# Nanobody substitutions against malate dehydrogenase

Target, malate dehydrogenase from Mesangiospermae: MAAKEPMRVLVTGAAGQIGYALVPMIARGVMLGADQPVILHMLDIEFAAEALKGVKMELIDAAFPLLKGVVATTDVVEACTGVNVAVMVGGFPRKEGMERKDVMTKNVSIYKAQASALEAHAAPNCKRFWLLPTQQTPMLSS

Starting nanobody, numbered sequentially: DVQLVESGGGLVQPGGSLRLSCAASESTSEERADAWYRQGPGEQRELVAVIFDGAGPIYADSVKGRFTISRDNAKNMVYLLMSNLRPEDTAVYYCNRAIFAPWGQGTQVTVSS

Modelled complex:
Amino acid sequence: MAAKEPMRVLVTGAAGQIGYALVPMIARGVMLGADQPVILHMLDIEFAAEALKGVKMELIDAAFPLLKGVVATTDVVEACTGVNVAVMVGGFPRKEGMERKDVMTKNVSIYKAQASALEAHAAPNCKRFWLLPTQQTPMLSS
Amino acid sequence: DVQLVESGGGLVQPGGSLRLSCAASESTSEERADAWYRQGPGEQRELVAVIFDGAGPIYADSVKGRFTISRDNAKNMVYLLMSNLRPEDTAVYYCNRAIFAPWGQGTQVTVSS
């Protein structure tokens, strides 16, 4: 079979505990199949930019045969551009003094912004999946 | 509002099996991944398995080949079939089916001789 064109897979919150667990598995072909090359798009907030660069370096060092590229960015437009599959992990962390309803409102706002960027910049027919963010400071609680 | 209730945990010997269940109050399967997490003593909550609509499930390396995630959309249920259990699988297990639902209380799995 001729080599497939890579599919672009976005993982938001990619420097967080959940995203970090998912990205190497997607790079191995567990999600889309052992014959489907991928380009990973990793998005996180600017506070996590250094951690996100670390994740990118680990993925490159692992040399997954199916992984044809890595975009690590804090810019939502860059992250969403050309994406075929999006896994939305991440959200607004619960800050001290916030009630549950306030965390929910902030998370909805973040997800709406990401959904808008995907609608405007992703590839046609992009599949979107949503995962519950952690209730801790995402990605950098260590 | 989606509410999640985990069940099916218990005390089991090494090598044993358990099936965890997660009941949801509403169907939310479109554009959603269903997942199981666990938190061991003194550890952070970690992803165990996730199932996607139209894509293959993903498992943590520590459980690959032993655990199977599945769902029954007609019953609004998500399951985790755990086989060949080990003491290190001891944890409180949580499901997740909605981005806006709070974590449930979880279900305790204890693997001990």

Every structure and binding outcome here is computed, and none is measured.

## Round 1: E31D, I58L, F100Y

Q: What's the verdict on E31D, I58L and F100Y?

A: Neutral; predicted binding is unchanged. One conservative substitution falls in each binding loop (CDR1, CDR2 and CDR3, respectively), but neither design settles reliably on the target. The starting nanobody remains the parent, the design on which substitutions are made.

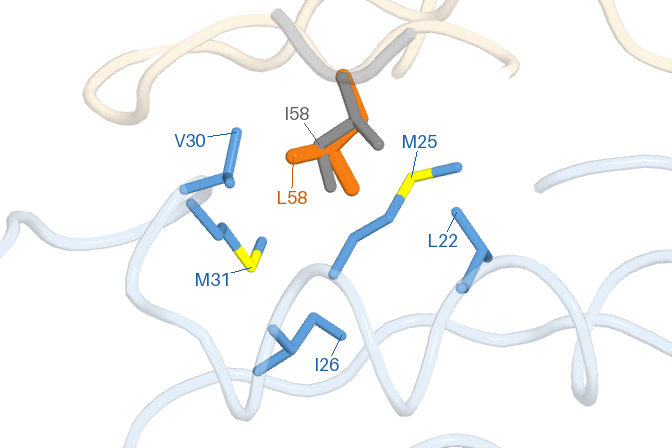
I58L (old side chain gray, new orange) beside target L22, M25 and M31 (blue). Throughout, dashed lines are the polar contacts of just the one model drawn; the text follows the consensus of the predictions, so the two can differ.

## Round 2: I58L

Q: Does I58L alone improve binding?

A: No; predicted binding is neither better nor worse. Moving a side-chain branch in CDR2 leaves the nanobody's placement uncertain, and the parent stays.

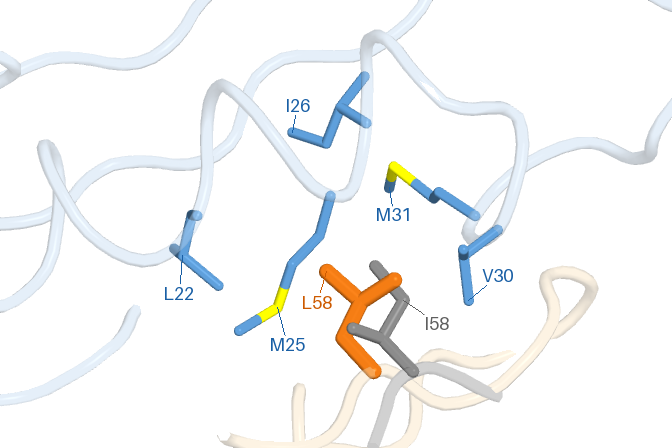
I58L with target L22, M25 and M31.

## Round 3: F100M

Q: With F100M, is binding tightened or loosened?

A: Seemingly neither, as modelled. A flexible chain replaces an aromatic ring in CDR3, with no dependable contacts to compare. F100 stays.

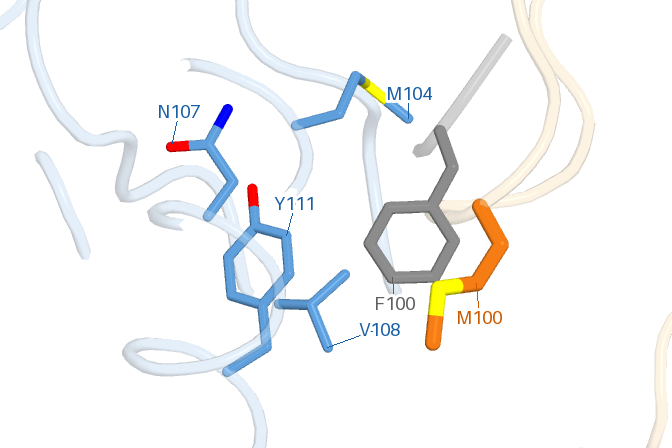
F100M with target M104, V108 and Y111.

## Round 4: E31H

Q: If the E31H variant were made, would it lose grip on the target?

A: No, its predicted grip stays the same. With CDR1's acid replaced, a pose emerges in which histidine grazes target R128 and W130. This brings no clear gain, so E31 stays.

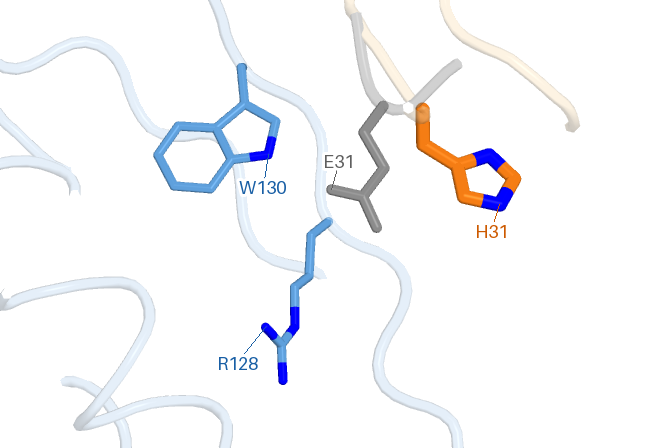
E31H with target R128 and W130.

## Round 5: A98D

Q: What's the verdict on A98D?

A: Favourable: predicted binding improves. The nanobody now has a credible pose, with the CDR3 aspartate brushing target L132. So faint a contact does not explain the gain. This variant becomes the parent.

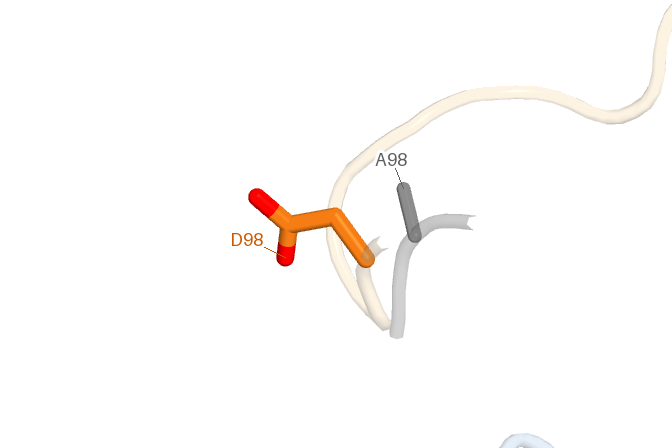
A98D, with no target residue close enough to draw.

## Round 6: E31Y, A33Y, N96M

Q: Do E31Y, A33Y and N96M represent an improvement?

A: No, a large predicted regression. In the parent, CDR1's E31 skims target residues 126–129, its neighbour A33 rests against target L131, and CDR3's N96 meets target L132. The variant loses its reliable pose. Added bulk may crowd this patch, though no single substitution can be blamed. None is kept.

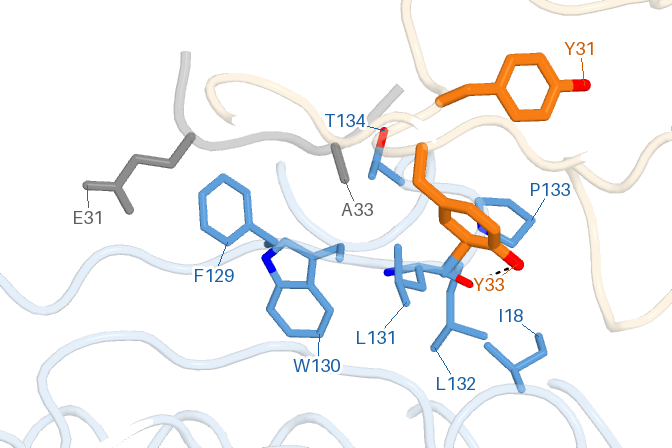
A33Y and E31Y with target F129, W130 and L131.

## Round 7: D98E

Q: Does D98E tighten binding or loosen it?

A: It loosens it, by the look of the prediction. The light touch on target L132 gives way to an uncertain placement. Glutamate keeps the charge but adds a carbon, suggesting that geometry matters here. D98 stays.

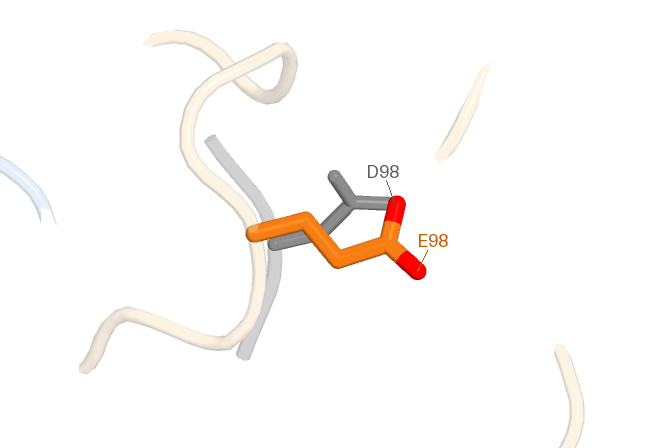
D98E, with no target residue within drawing range.

## Round 8: I58L

Q: Would the current parent lose grip with I58L?

A: Yes, its grip is expected to loosen. I58 lies against L22 and M25 on a target helix, whereas leucine yields no trustworthy pose. Isoleucine's branching may fit this surface better; the earlier neutral rounds had no settled interface to disturb. I58 stays.

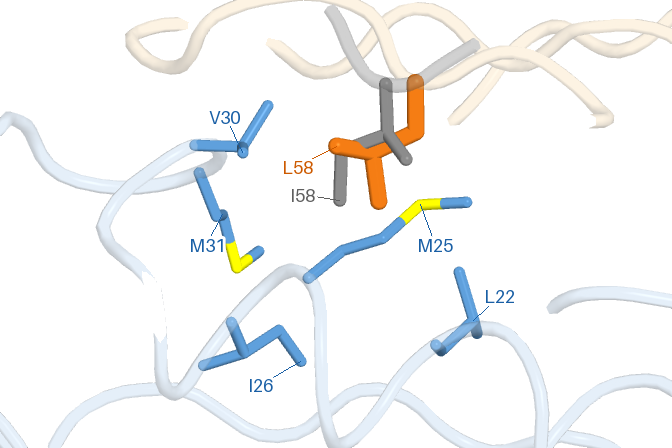
I58L near target L22, M25 and I26.

## Round 9: E31S, Y59M, I99F

Q: What's the verdict on E31S, Y59M and I99F?

A: Unfavourable, with far weaker predicted binding. In the parent, E31 skims target residues 126–129, CDR2's Y59 grazes target M25, and CDR3's I99 nestles against target Y111, W130 and L132. The variant cannot be placed reliably. Phenylalanine may be too bulky, but its effect is not isolated. The parent stands.

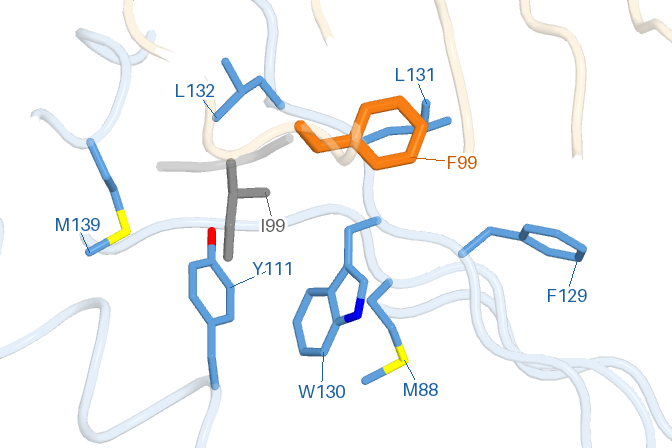
I99F, overlaid on the parent's pose, with target Y111, W130 and L132.

## Round 10: A55L

Q: Does the A55L variant bind better?

A: Yes, a predicted improvement. In CDR2, alanine reaches only target M31, while leucine also reaches L32, V85 and F129, probably filling a hydrophobic patch more fully.

Elsewhere, I58 gains target M31, and target R94 gains a salt bridge from binder D1 and a backbone hydrogen bond from binder F100. Packing is lost between A33 and target L131, and between F100 and target V108. A55L joins A98D in the parent.

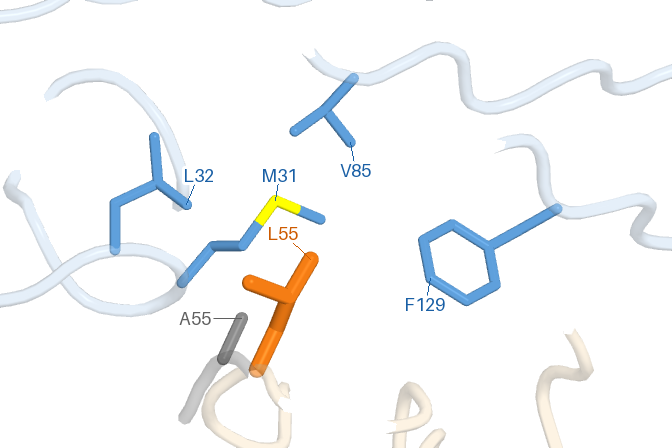
A55L with target M31, L32, V85 and F129.

## Round 11: R32Y

Q: With R32Y, is binding tighter or looser?

A: Seemingly neither, in the prediction. CDR1's arginine only brushes target F129, while tyrosine lies against target W130. However, I99 loses that same tryptophan and binder P102 loses target R94, perhaps cancelling the benefit. R32 stays.

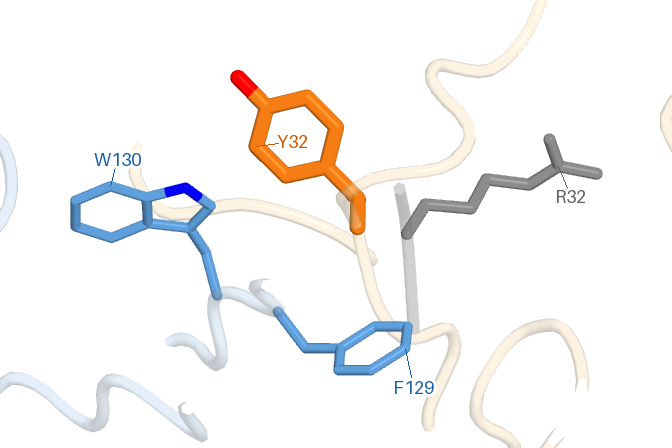
R32Y with target F129 and W130.

## Round 12: R32Y, I99A, F100G

Q: Would a variant with R32Y, I99A and F100G lose grip?

A: No, its computed grip stays about the same. Y32 grazes target F129, as arginine does. A99 keeps target W130, L131 and L132 but loses Y111. Glycine gives up F100's hydrogen bond to target R94 and its packing against target R100, V103, M104 and Y111. Binder D1 and P102 also leave target R94. These contacts may contribute little, unless the substitutions offset one another. The parent stands.

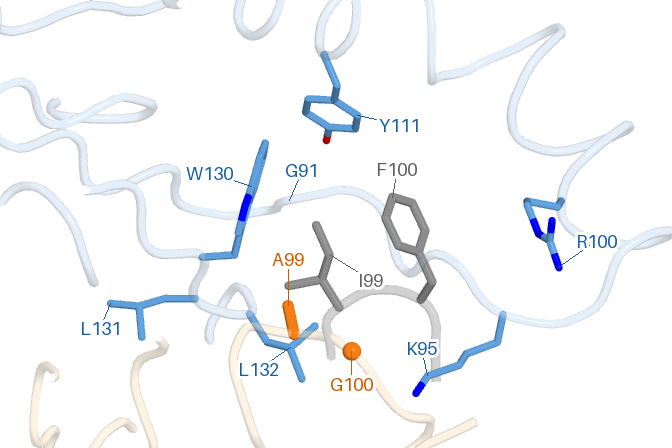
I99A and F100G with target R100, Y111, W130 and L132.

## Round 13: F100S

Q: What's the verdict on F100S?

A: Neutral, with predicted binding unchanged. Serine retains only a glancing contact with target M104. D1 and P102 again leave target R94, while framework R45 gains a backbone hydrogen bond to target Q17. Despite its extensive contacts, the ring appears dispensable. The substitution is not carried forward.

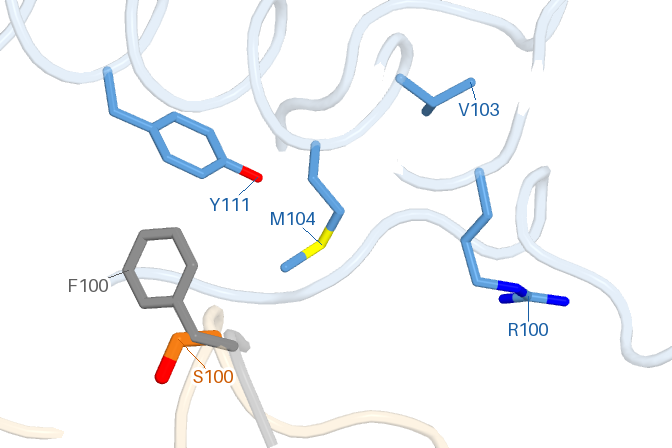
F100S with target R100, V103, M104 and Y111.

## Round 14: T28I, G56N, F100D

Q: Do T28I, G56N and F100D improve binding?

A: Yes, a large predicted improvement. In CDR2, N56 keeps glycine's backbone-to-backbone hydrogen bond with target M31, adds packing there, and hydrogen-bonds to the backbone of target V30. CDR1 position 28 has no lasting contact before or after, and D100 gives up all of phenylalanine's contacts.

The pose shifts. A33 trades target F129 for L131, R45 gains the backbone hydrogen bond to target Q17, and D1 loses its salt bridge to target R94. Binder K64 also leaves the vicinity of target R28, possibly easing repulsion between positive charges. N56 is a plausible contributor, but no variant isolates it. All three substitutions enter the parent.

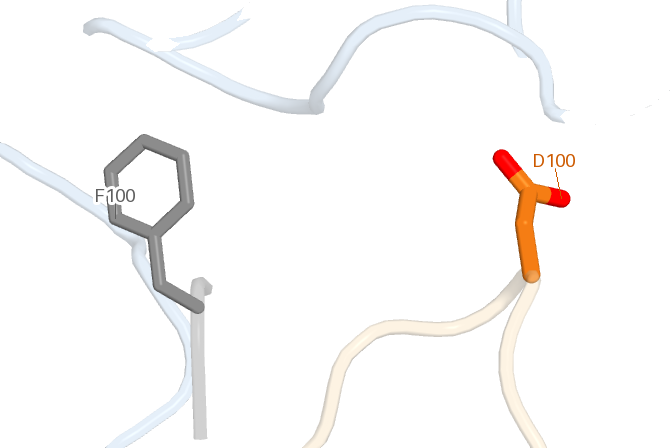
F100D, with the earlier binder overlaid on the variant's pose and no target residue near enough to draw.

## Round 15: I99F

Q: With I99F alone, is binding tightened or loosened?

A: Loosened, by the look of the model. In this parent, I99 has no consistent target contact. Phenylalanine reaches target Y111 and W130, but the pose shifts and binder E31 loses its salt bridge to target R128. Accommodating the ring may cost more than its packing returns. I99 stays.

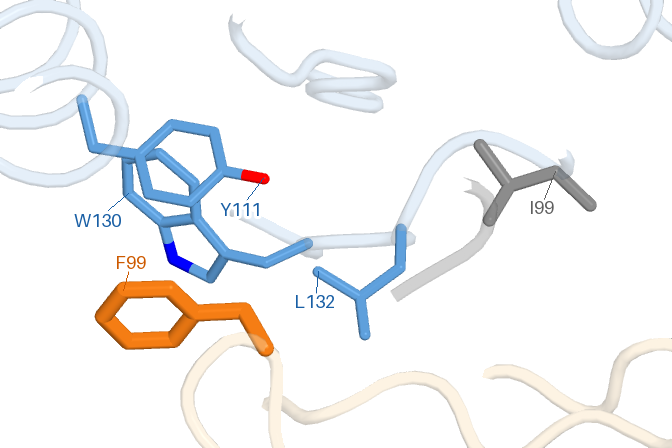
I99F with target Y111, W130 and L132, the parent overlaid on the variant's pose.

## The resulting design

The best design comes from round 14 and carries T28I, A55L, G56N, A98D and F100D. Its predicted binding is far better than the starting nanobody's, with moderate confidence in the interface.

Final sequence: DVQLVESGGGLVQPGGSLRLSCAASESISEERADAWYRQGPGEQRELVAVIFDGLNPIYADSVKGRFTISRDNAKNMVYLLMSNLRPEDTAVYYCNRDIDAPWGQGTQVTVSS

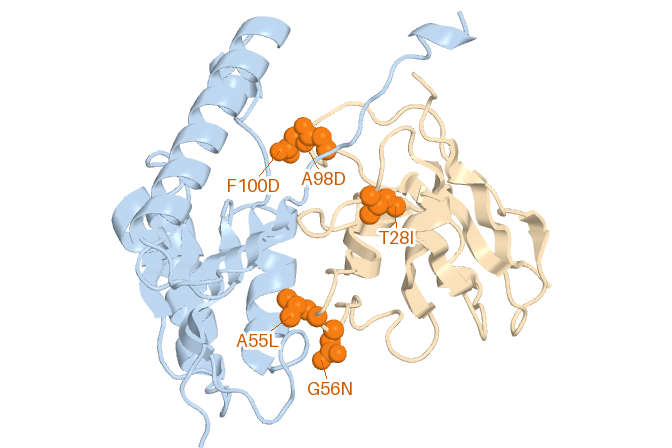
The whole complex, with the target pale blue, the binder pale orange and substituted side chains as orange spheres.

## What this target wants

The predictions favour hydrophobic coverage from CDR2. Binder F52 and L55 cover target M31 and F129, I58 meets target L22, M25 and M31, and V50 meets target L131. Leucine does better than alanine at 55, and isoleucine better than leucine at 58. Beside them, N56 offers a polar amide to the target backbone.

In CDR1, E31 and the small A33 form backbone hydrogen bonds with target W130, and E31's acid pairs with target R128. In the framework, Y37 and L47 cover target I18, R45 bonds to target Q17, and acidic D61 pairs with target R28.

In CDR3, the predictions favour aspartate at 98 over alanine or glutamate, and need no ring at 100. They argue against phenylalanine at 99 and against enlarging 31, 33 and 96 together. Added packing appears most useful when it preserves the surrounding fit.